The target was a class I SAM-dependent methyltransferase from Corynebacterium.

Target sequence: MNATLVDEVADLRPGTALDVGCGEGADLQWLTDRGWEALGIDFAPTAVQRCLDRGLHAEVADYNEFEHEPFDLVSVHYGGVPATEEGVAKLEALTGDVLVFVHHDLESDAVAMPAWLAENLKELEVVKLDKRERRVEGGAGAHHSHDVVLVAKRRTEAAG

Starting minibinder: MEIRKALVEIIFDDRVEKVEVEAEVDPDDPNHLTFTATDSDGDTYNIEAWAFKRSNGFFLAAAPMEDEDGNELEYGEDFFGVAVKYLD

A model of the two together, with the target as the first chain:
Amino acid sequence: MNATLVDEVADLRPGTALDVGCGEGADLQWLTDRGWEALGIDFAPTAVQRCLDRGLHAEVADYNEFEHEPFDLVSVHYGGVPATEEGVAKLEALTGDVLVFVHHDLESDAVAMPAWLAENLKELEVVKLDKRERRVEGGAGAHHSHDVVLVAKRRTEAAG
Amino acid sequence: MEIRKALVEIIFDDRVEKVEVEAEVDPDDPNHLTFTATDSDGDTYNIEAWAFKRSNGFFLAAAPMEDEDGNELEYGEDFFGVAVKYLD
């Protein structure tokens, strides 16, 4: 389970949530346990099957072709959102209230990274853009020593 | 099979590898690409991708990737993205 997701989401009133690139379903499980109506999407059928085996709601989907009503919360961790106007627009269309977007502290010409995304959002307002150092004993998180956390919120009626 | 020179980005957890490859393009499906990429450490990967062109010129996919022994690498653990941009 991703500790960054917990830090940013724990105080929100549960509603609908989308977990983009849901993987093994740890974040999806956490959201579900806390009362969210959470859907995971992943391009990999094996990842989706693991989620389904755990009783979670998940679909095989290409993010770029995925169409859905906006979710109250959209969570993306290490996902492949295209670094394009269209990629940003899709993400904003899916986000009804809050976006939590986390990736490694890297530069890419092809893929949206959090710092780039923060400068290219048109509808959502950036409320956090923080670099985080993460260390996990036992190896499995040790090489993920630097992440960037973007939290953005849809402007309310008054911000519109 | 059409052969195109391409730049590939492979996103790992600690780095982005940018390598030039010769990509084989399926004559019946221009979004179906295969290639071999060698990273800066000399490790070689076989990639078969169904990728769609984006407005920044990259074909972007979460494609299956194998090392040279045929062991499958897992998206979201071993690598975090593959993108291809034609150079010709």

All structures and binding outcomes here were predicted by computer, not measured.

## Step 1

The predicted effect of E9K+D14N on binding, judged against the starting baseline, was a large reduction. Binder E9, in the first strand, had hydrogen-bonded to target S108 and the backbone of D109, while loop residue D14 only grazed target L106. The variant could not be placed reliably, but lysine's inability to accept hydrogen bonds was a plausible cause.

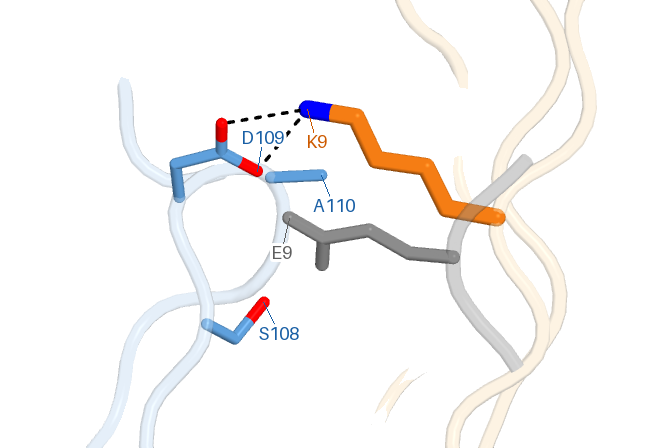
E9K near target S108, D109 and A110, with the old side chain gray, the new one orange and target residues blue. In every panel, a dashed line is a polar contact in that particular model; the text follows the consensus of the predictions, so the two can differ.

## Step 2

D14M+R54H was predicted to stabilize the complex and became the baseline. Binder M14 settled against target S145, and H54, in the fourth strand, kept arginine's packing on target N64 and P82. Elsewhere, binder D13 gained a salt bridge to target R134. Neither swap could be credited alone.

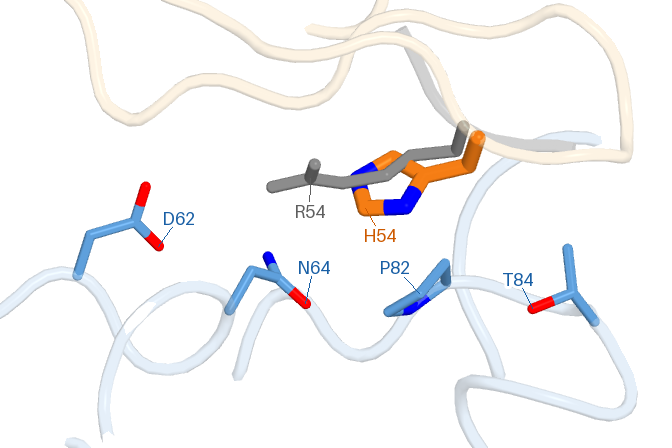
R54H beside target D62, N64, P82 and T84.

## Step 3

The computed binding call for E9R+A63V was a heavy loss. Binder A63 had no lasting target contact, so suspicion fell on the glutamate, although the variant had no trustworthy pose. A positive charge might have seemed to suit target D109, but arginine, like lysine, could not replace a hydrogen-bond acceptor.

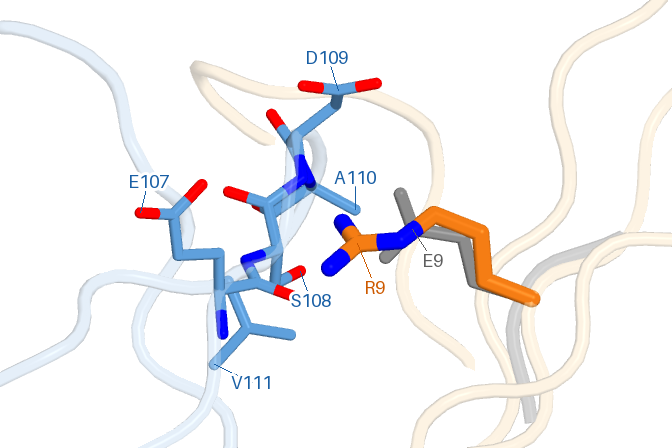
E9R overlaid on the earlier pose, along target E107 to V111.

## Step 4

F52K+F58W boosted predicted affinity and was carried forward. Binder F52 had rested against target E65, and lysine turned that contact into a salt bridge. In the fifth strand, W58 covered target D109 and A110 as phenylalanine had, with a broader ring. Either the charge pairing or the added surface could have helped.

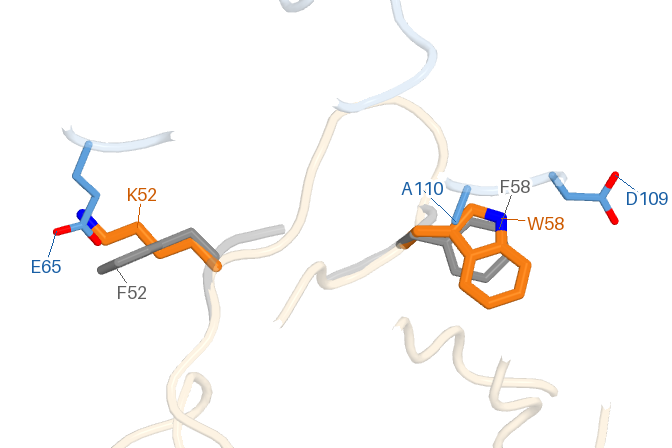
F52K and F58W with target E65, D109 and A110.

## Step 5

V16W+S55Y, compared with the baseline, was predicted to reduce affinity sharply. Binder V16 had touched target L106, and tryptophan spread onto E107 and S108 as well. Binder Y55 lay against target T84 and E86 but lacked serine's hydrogen bond to E86. The pose shifted and binder E9 and N56 lost bonds to the target backbone, suggesting too much bulk.

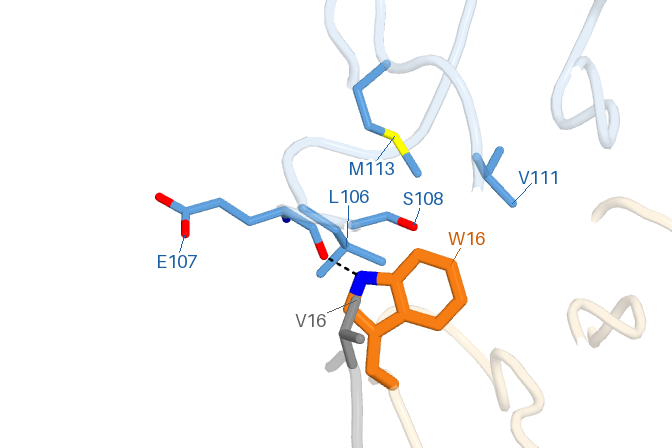
V16W among target L106, E107, S108, V111 and M113.

## Step 6

The modelled effect of E9K+Y75L on binding was a steep drop, and the baseline stayed. Binder Y75 had only brushed target Y78. Again no dependable pose emerged, and the recurrence with a different companion swap pointed toward the loss of binder E9.

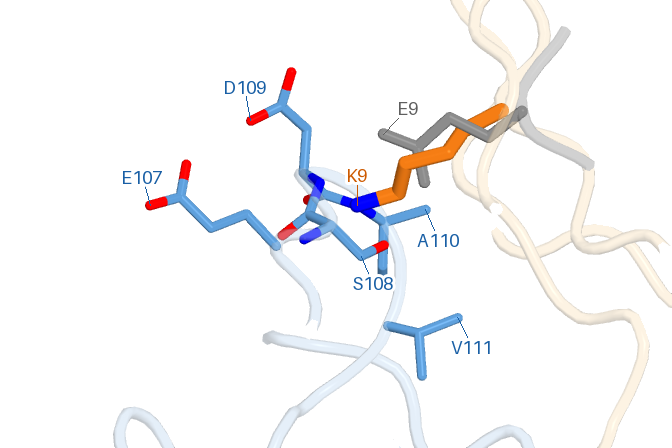
E9K superimposed on the earlier pose, near target S108 and D109.

## Step 7

I11L+M14D stabilized the predicted complex, giving a new baseline. Binder I11 had packed on target V111, and leucine reached L106 too, plausibly fitting this hydrophobic patch better. Binder position 14 returned to its original aspartate and gave up its packing on target S145, while neighboring D13 gained contact with target H104.

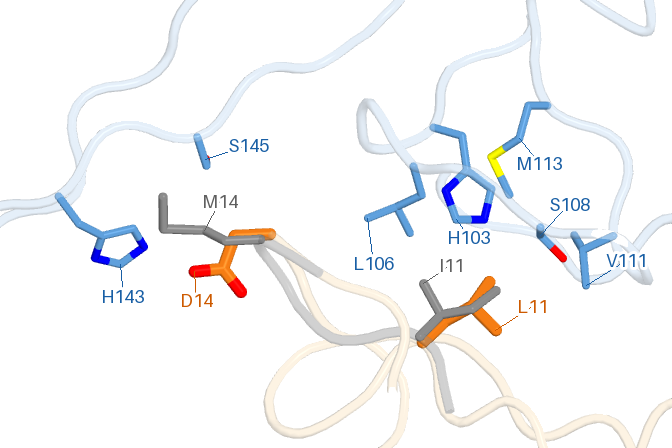
I11L and M14D with target L106, V111, H143 and S145.

## Step 8

For F12G+D14S, the predicted call was a large loss of binding. Both binder loop positions touched the target only lightly before and after, so their contacts explained little. Binder L11 did lose its hold on target L106, perhaps because glycine loosened the adjoining loop.

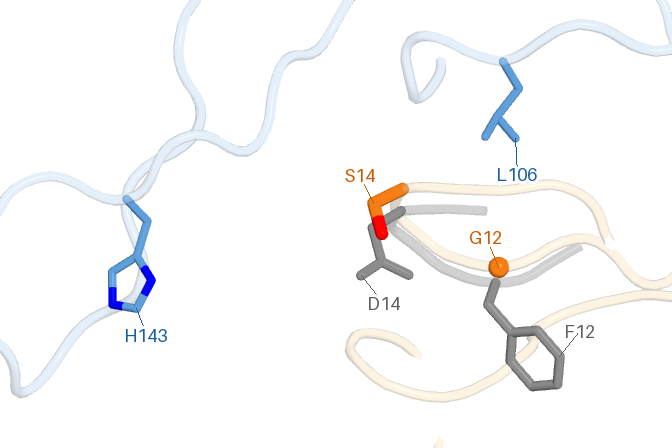
F12G and D14S near target L106 and H143.

## Step 9

A62I+P64V raised predicted affinity and joined the baseline. In the fifth strand, binder A62 had barely reached target F43, whereas the longer, nonpolar isoleucine packed against its ring. Binder position 64 had no persistent target contact either way, though replacing a proline may have helped the strand.

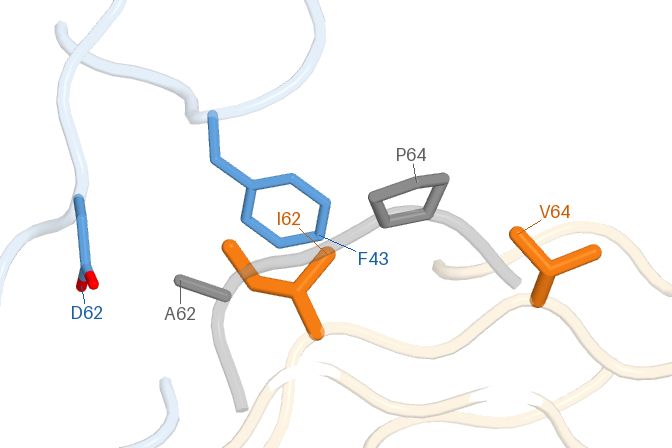
A62I and P64V, shown with target F43 and D62.

## Step 10

N56G+L60V was expected to weaken binding relative to the baseline. Glycine removed the binder loop's hydrogen bond to the backbone of target A83 and its packing on T84. The shorter binder V60 kept target P82 but traded A110 for G80 and V111. The missing asparagine was the clearer suspect.

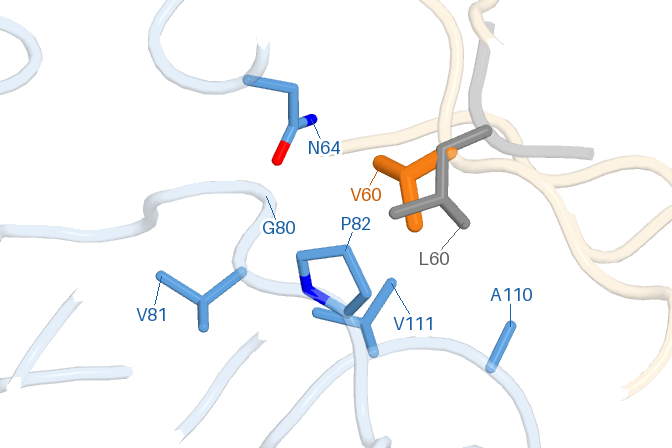
L60V among target G80, P82, A110 and V111.

## Step 11

The computed effect of N56Y+F80T was a large reduction in binding. Binder Y56 kept neither of asparagine's contacts. In the sixth strand, binder F80 had spanned target Y78 and H104, but the small threonine reached only Y78. Binder D13 and S55 also lost their hydrogen bonds, to target H143 and E86 respectively.

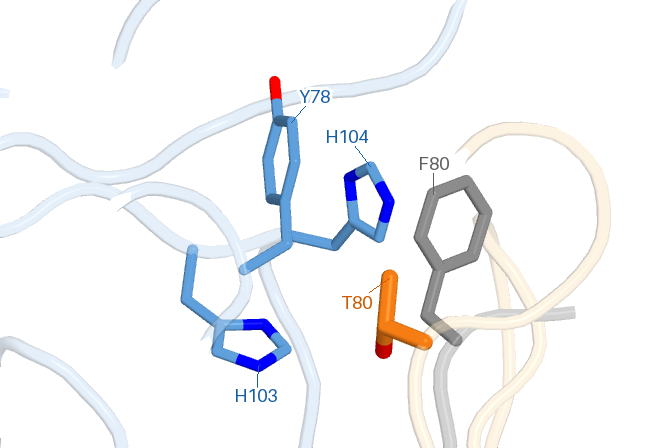
F80T beside target Y78, H103 and H104.

## Step 12

D13A+L60K was predicted to destabilize the complex severely. Binder A13 still touched target H104 but could not hydrogen-bond to H143. Binder K60 left target P82 and A110 for G80, probably because a charged side chain suited that nonpolar surface poorly.

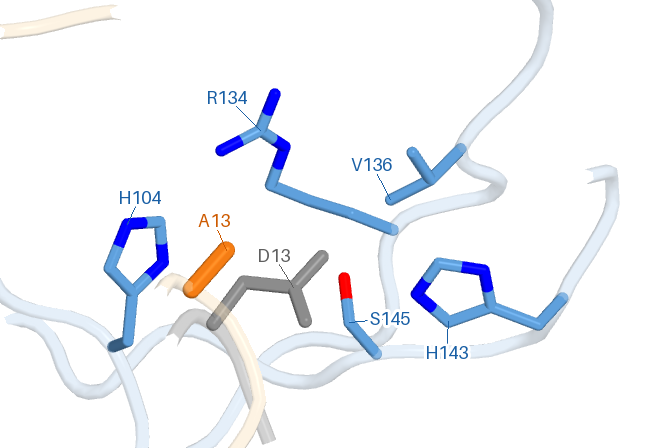
D13A with target H104, R134 and H143.

## Step 13

The modelled call for E9R+L11K was a major loss of binding, with no credible pose. The swaps removed binder E9's hydrogen-bonding carboxylate and put a charge where binder L11 had met the hydrophobic target residues L106 and V111. Either might have been enough.

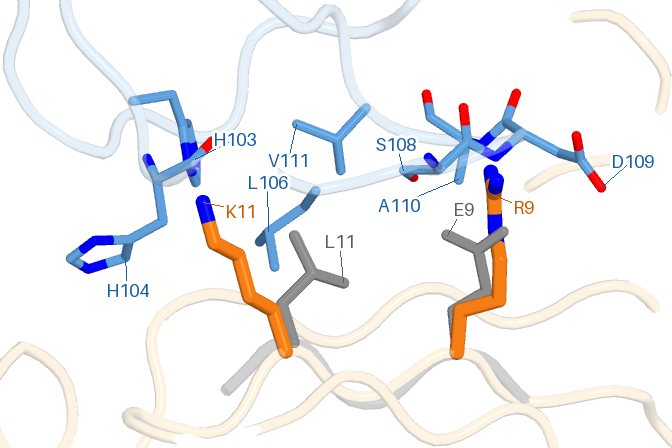
E9R and L11K laid over the earlier pose, near target L106, S108, D109 and V111.

## Step 14

L11W+V16I badly compromised predicted affinity. Binder I16 touched target L106 just as valine had, but W11 gave up L106 and lay against target G80 and V111. Binder D13 also lost its packing on target H104. The indole seemed too large for the space leucine had filled.

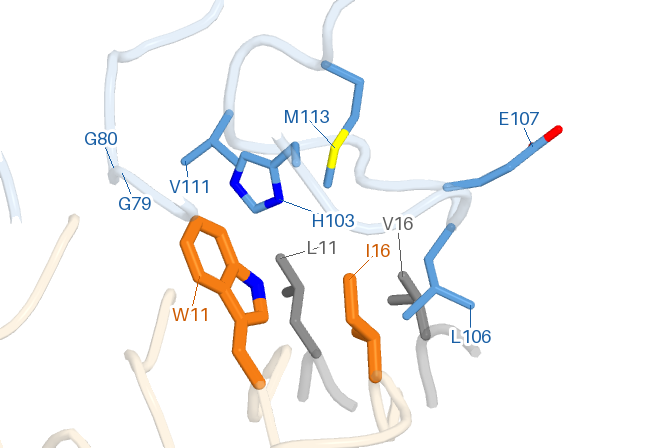
L11W and V16I around target G80, L106 and V111.

## Step 15

Against the baseline, K18E+F80Y was predicted to lower affinity greatly. Binder K18, in the second strand, had formed a salt bridge with target D109, which the like-charged glutamate could not keep. Binder Y80 retained target H104 but lost Y78. The pose moved as well, so the added hydroxyl's role was unclear.

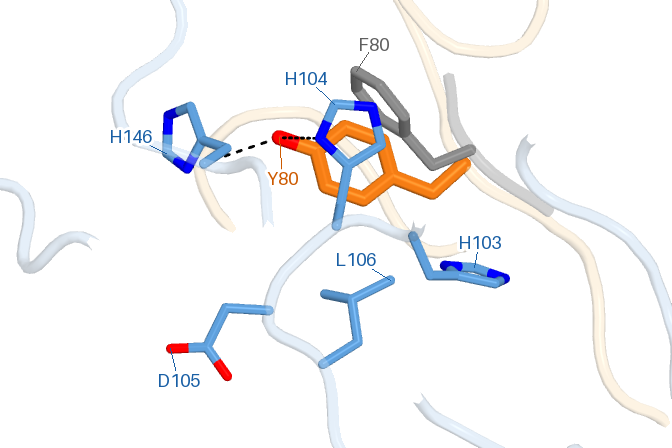
F80Y near target H103, H104 and L106, with the old binder placed on the new pose.

## Step 16

The predicted effect of L11Y+N56E on binding was a large decline. Binder Y11 hydrogen-bonded to target S108 and kept V111 but, like tryptophan, lost L106. Binder E56 made no sustained contact. The binder shifted, and new bonds from its backbone to target N64, H104 and R134 apparently did not compensate for losses that included binder D13's bond to target H143.

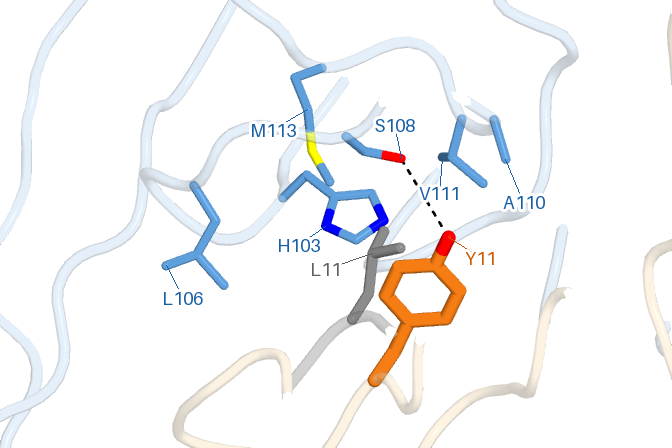
L11Y among target L106, S108 and V111.

## Step 17

N56D+W58D strongly destabilized the modelled complex. Neither aspartate held on to the target. Binder D56 matched asparagine in size but lacked its amide donor, probably needed for the backbone of target A83. Binder D58 replaced the ring that had covered target D109 and A110 with a charge likely to repel D109.

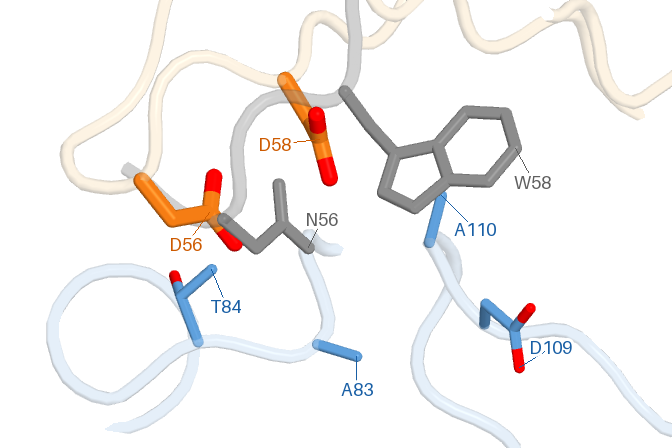
N56D and W58D with target A83, T84, D109 and A110.

## The resulting design

The best design was the baseline from step 9, carrying I11L+F52K+R54H+F58W+A62I+P64V. It was predicted to bind far better than the start, with a confidently modelled interface.

Final sequence: MEIRKALVEILFDDRVEKVEVEAEVDPDDPNHLTFTATDSDGDTYNIEAWAKKHSNGWFLAIAVMEDEDGNELEYGEDFFGVAVKYLD

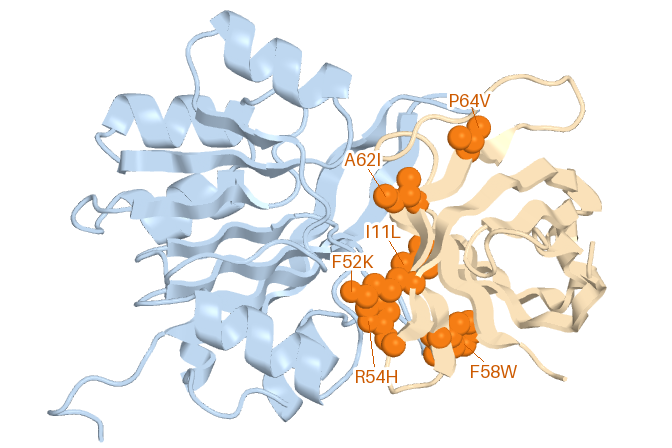
The whole final complex, with the target pale blue, the binder pale orange and side chains changed from the start as orange spheres.

## What the target wanted

Swaps always came in pairs, so preferences at single positions remained inferences. Along the target loop from L106 to V111, the predictions favored binder E9 as a hydrogen-bond acceptor, leucine at 11, a compact valine at 16, a positive K18 for target D109 and an aromatic ring at 58.

Elsewhere they favored binder D13 bonding to target H143, S55 to target E86 and N56 to the backbone of target A83. Packing came from binder H54 and L60 on target P82, I62 on target F43, and F80 across target Y78 and H104. Binder K52 arrived with a gain, but its salt bridge was not a feature of the final interface.

The binder changes to avoid, by these predictions, were positive charge at 9, 11 or 60, negative charge at 18 or 58, large rings at 11, 16 or 55, glycine at 12, and any of the replacements tried for D13, N56 or F80.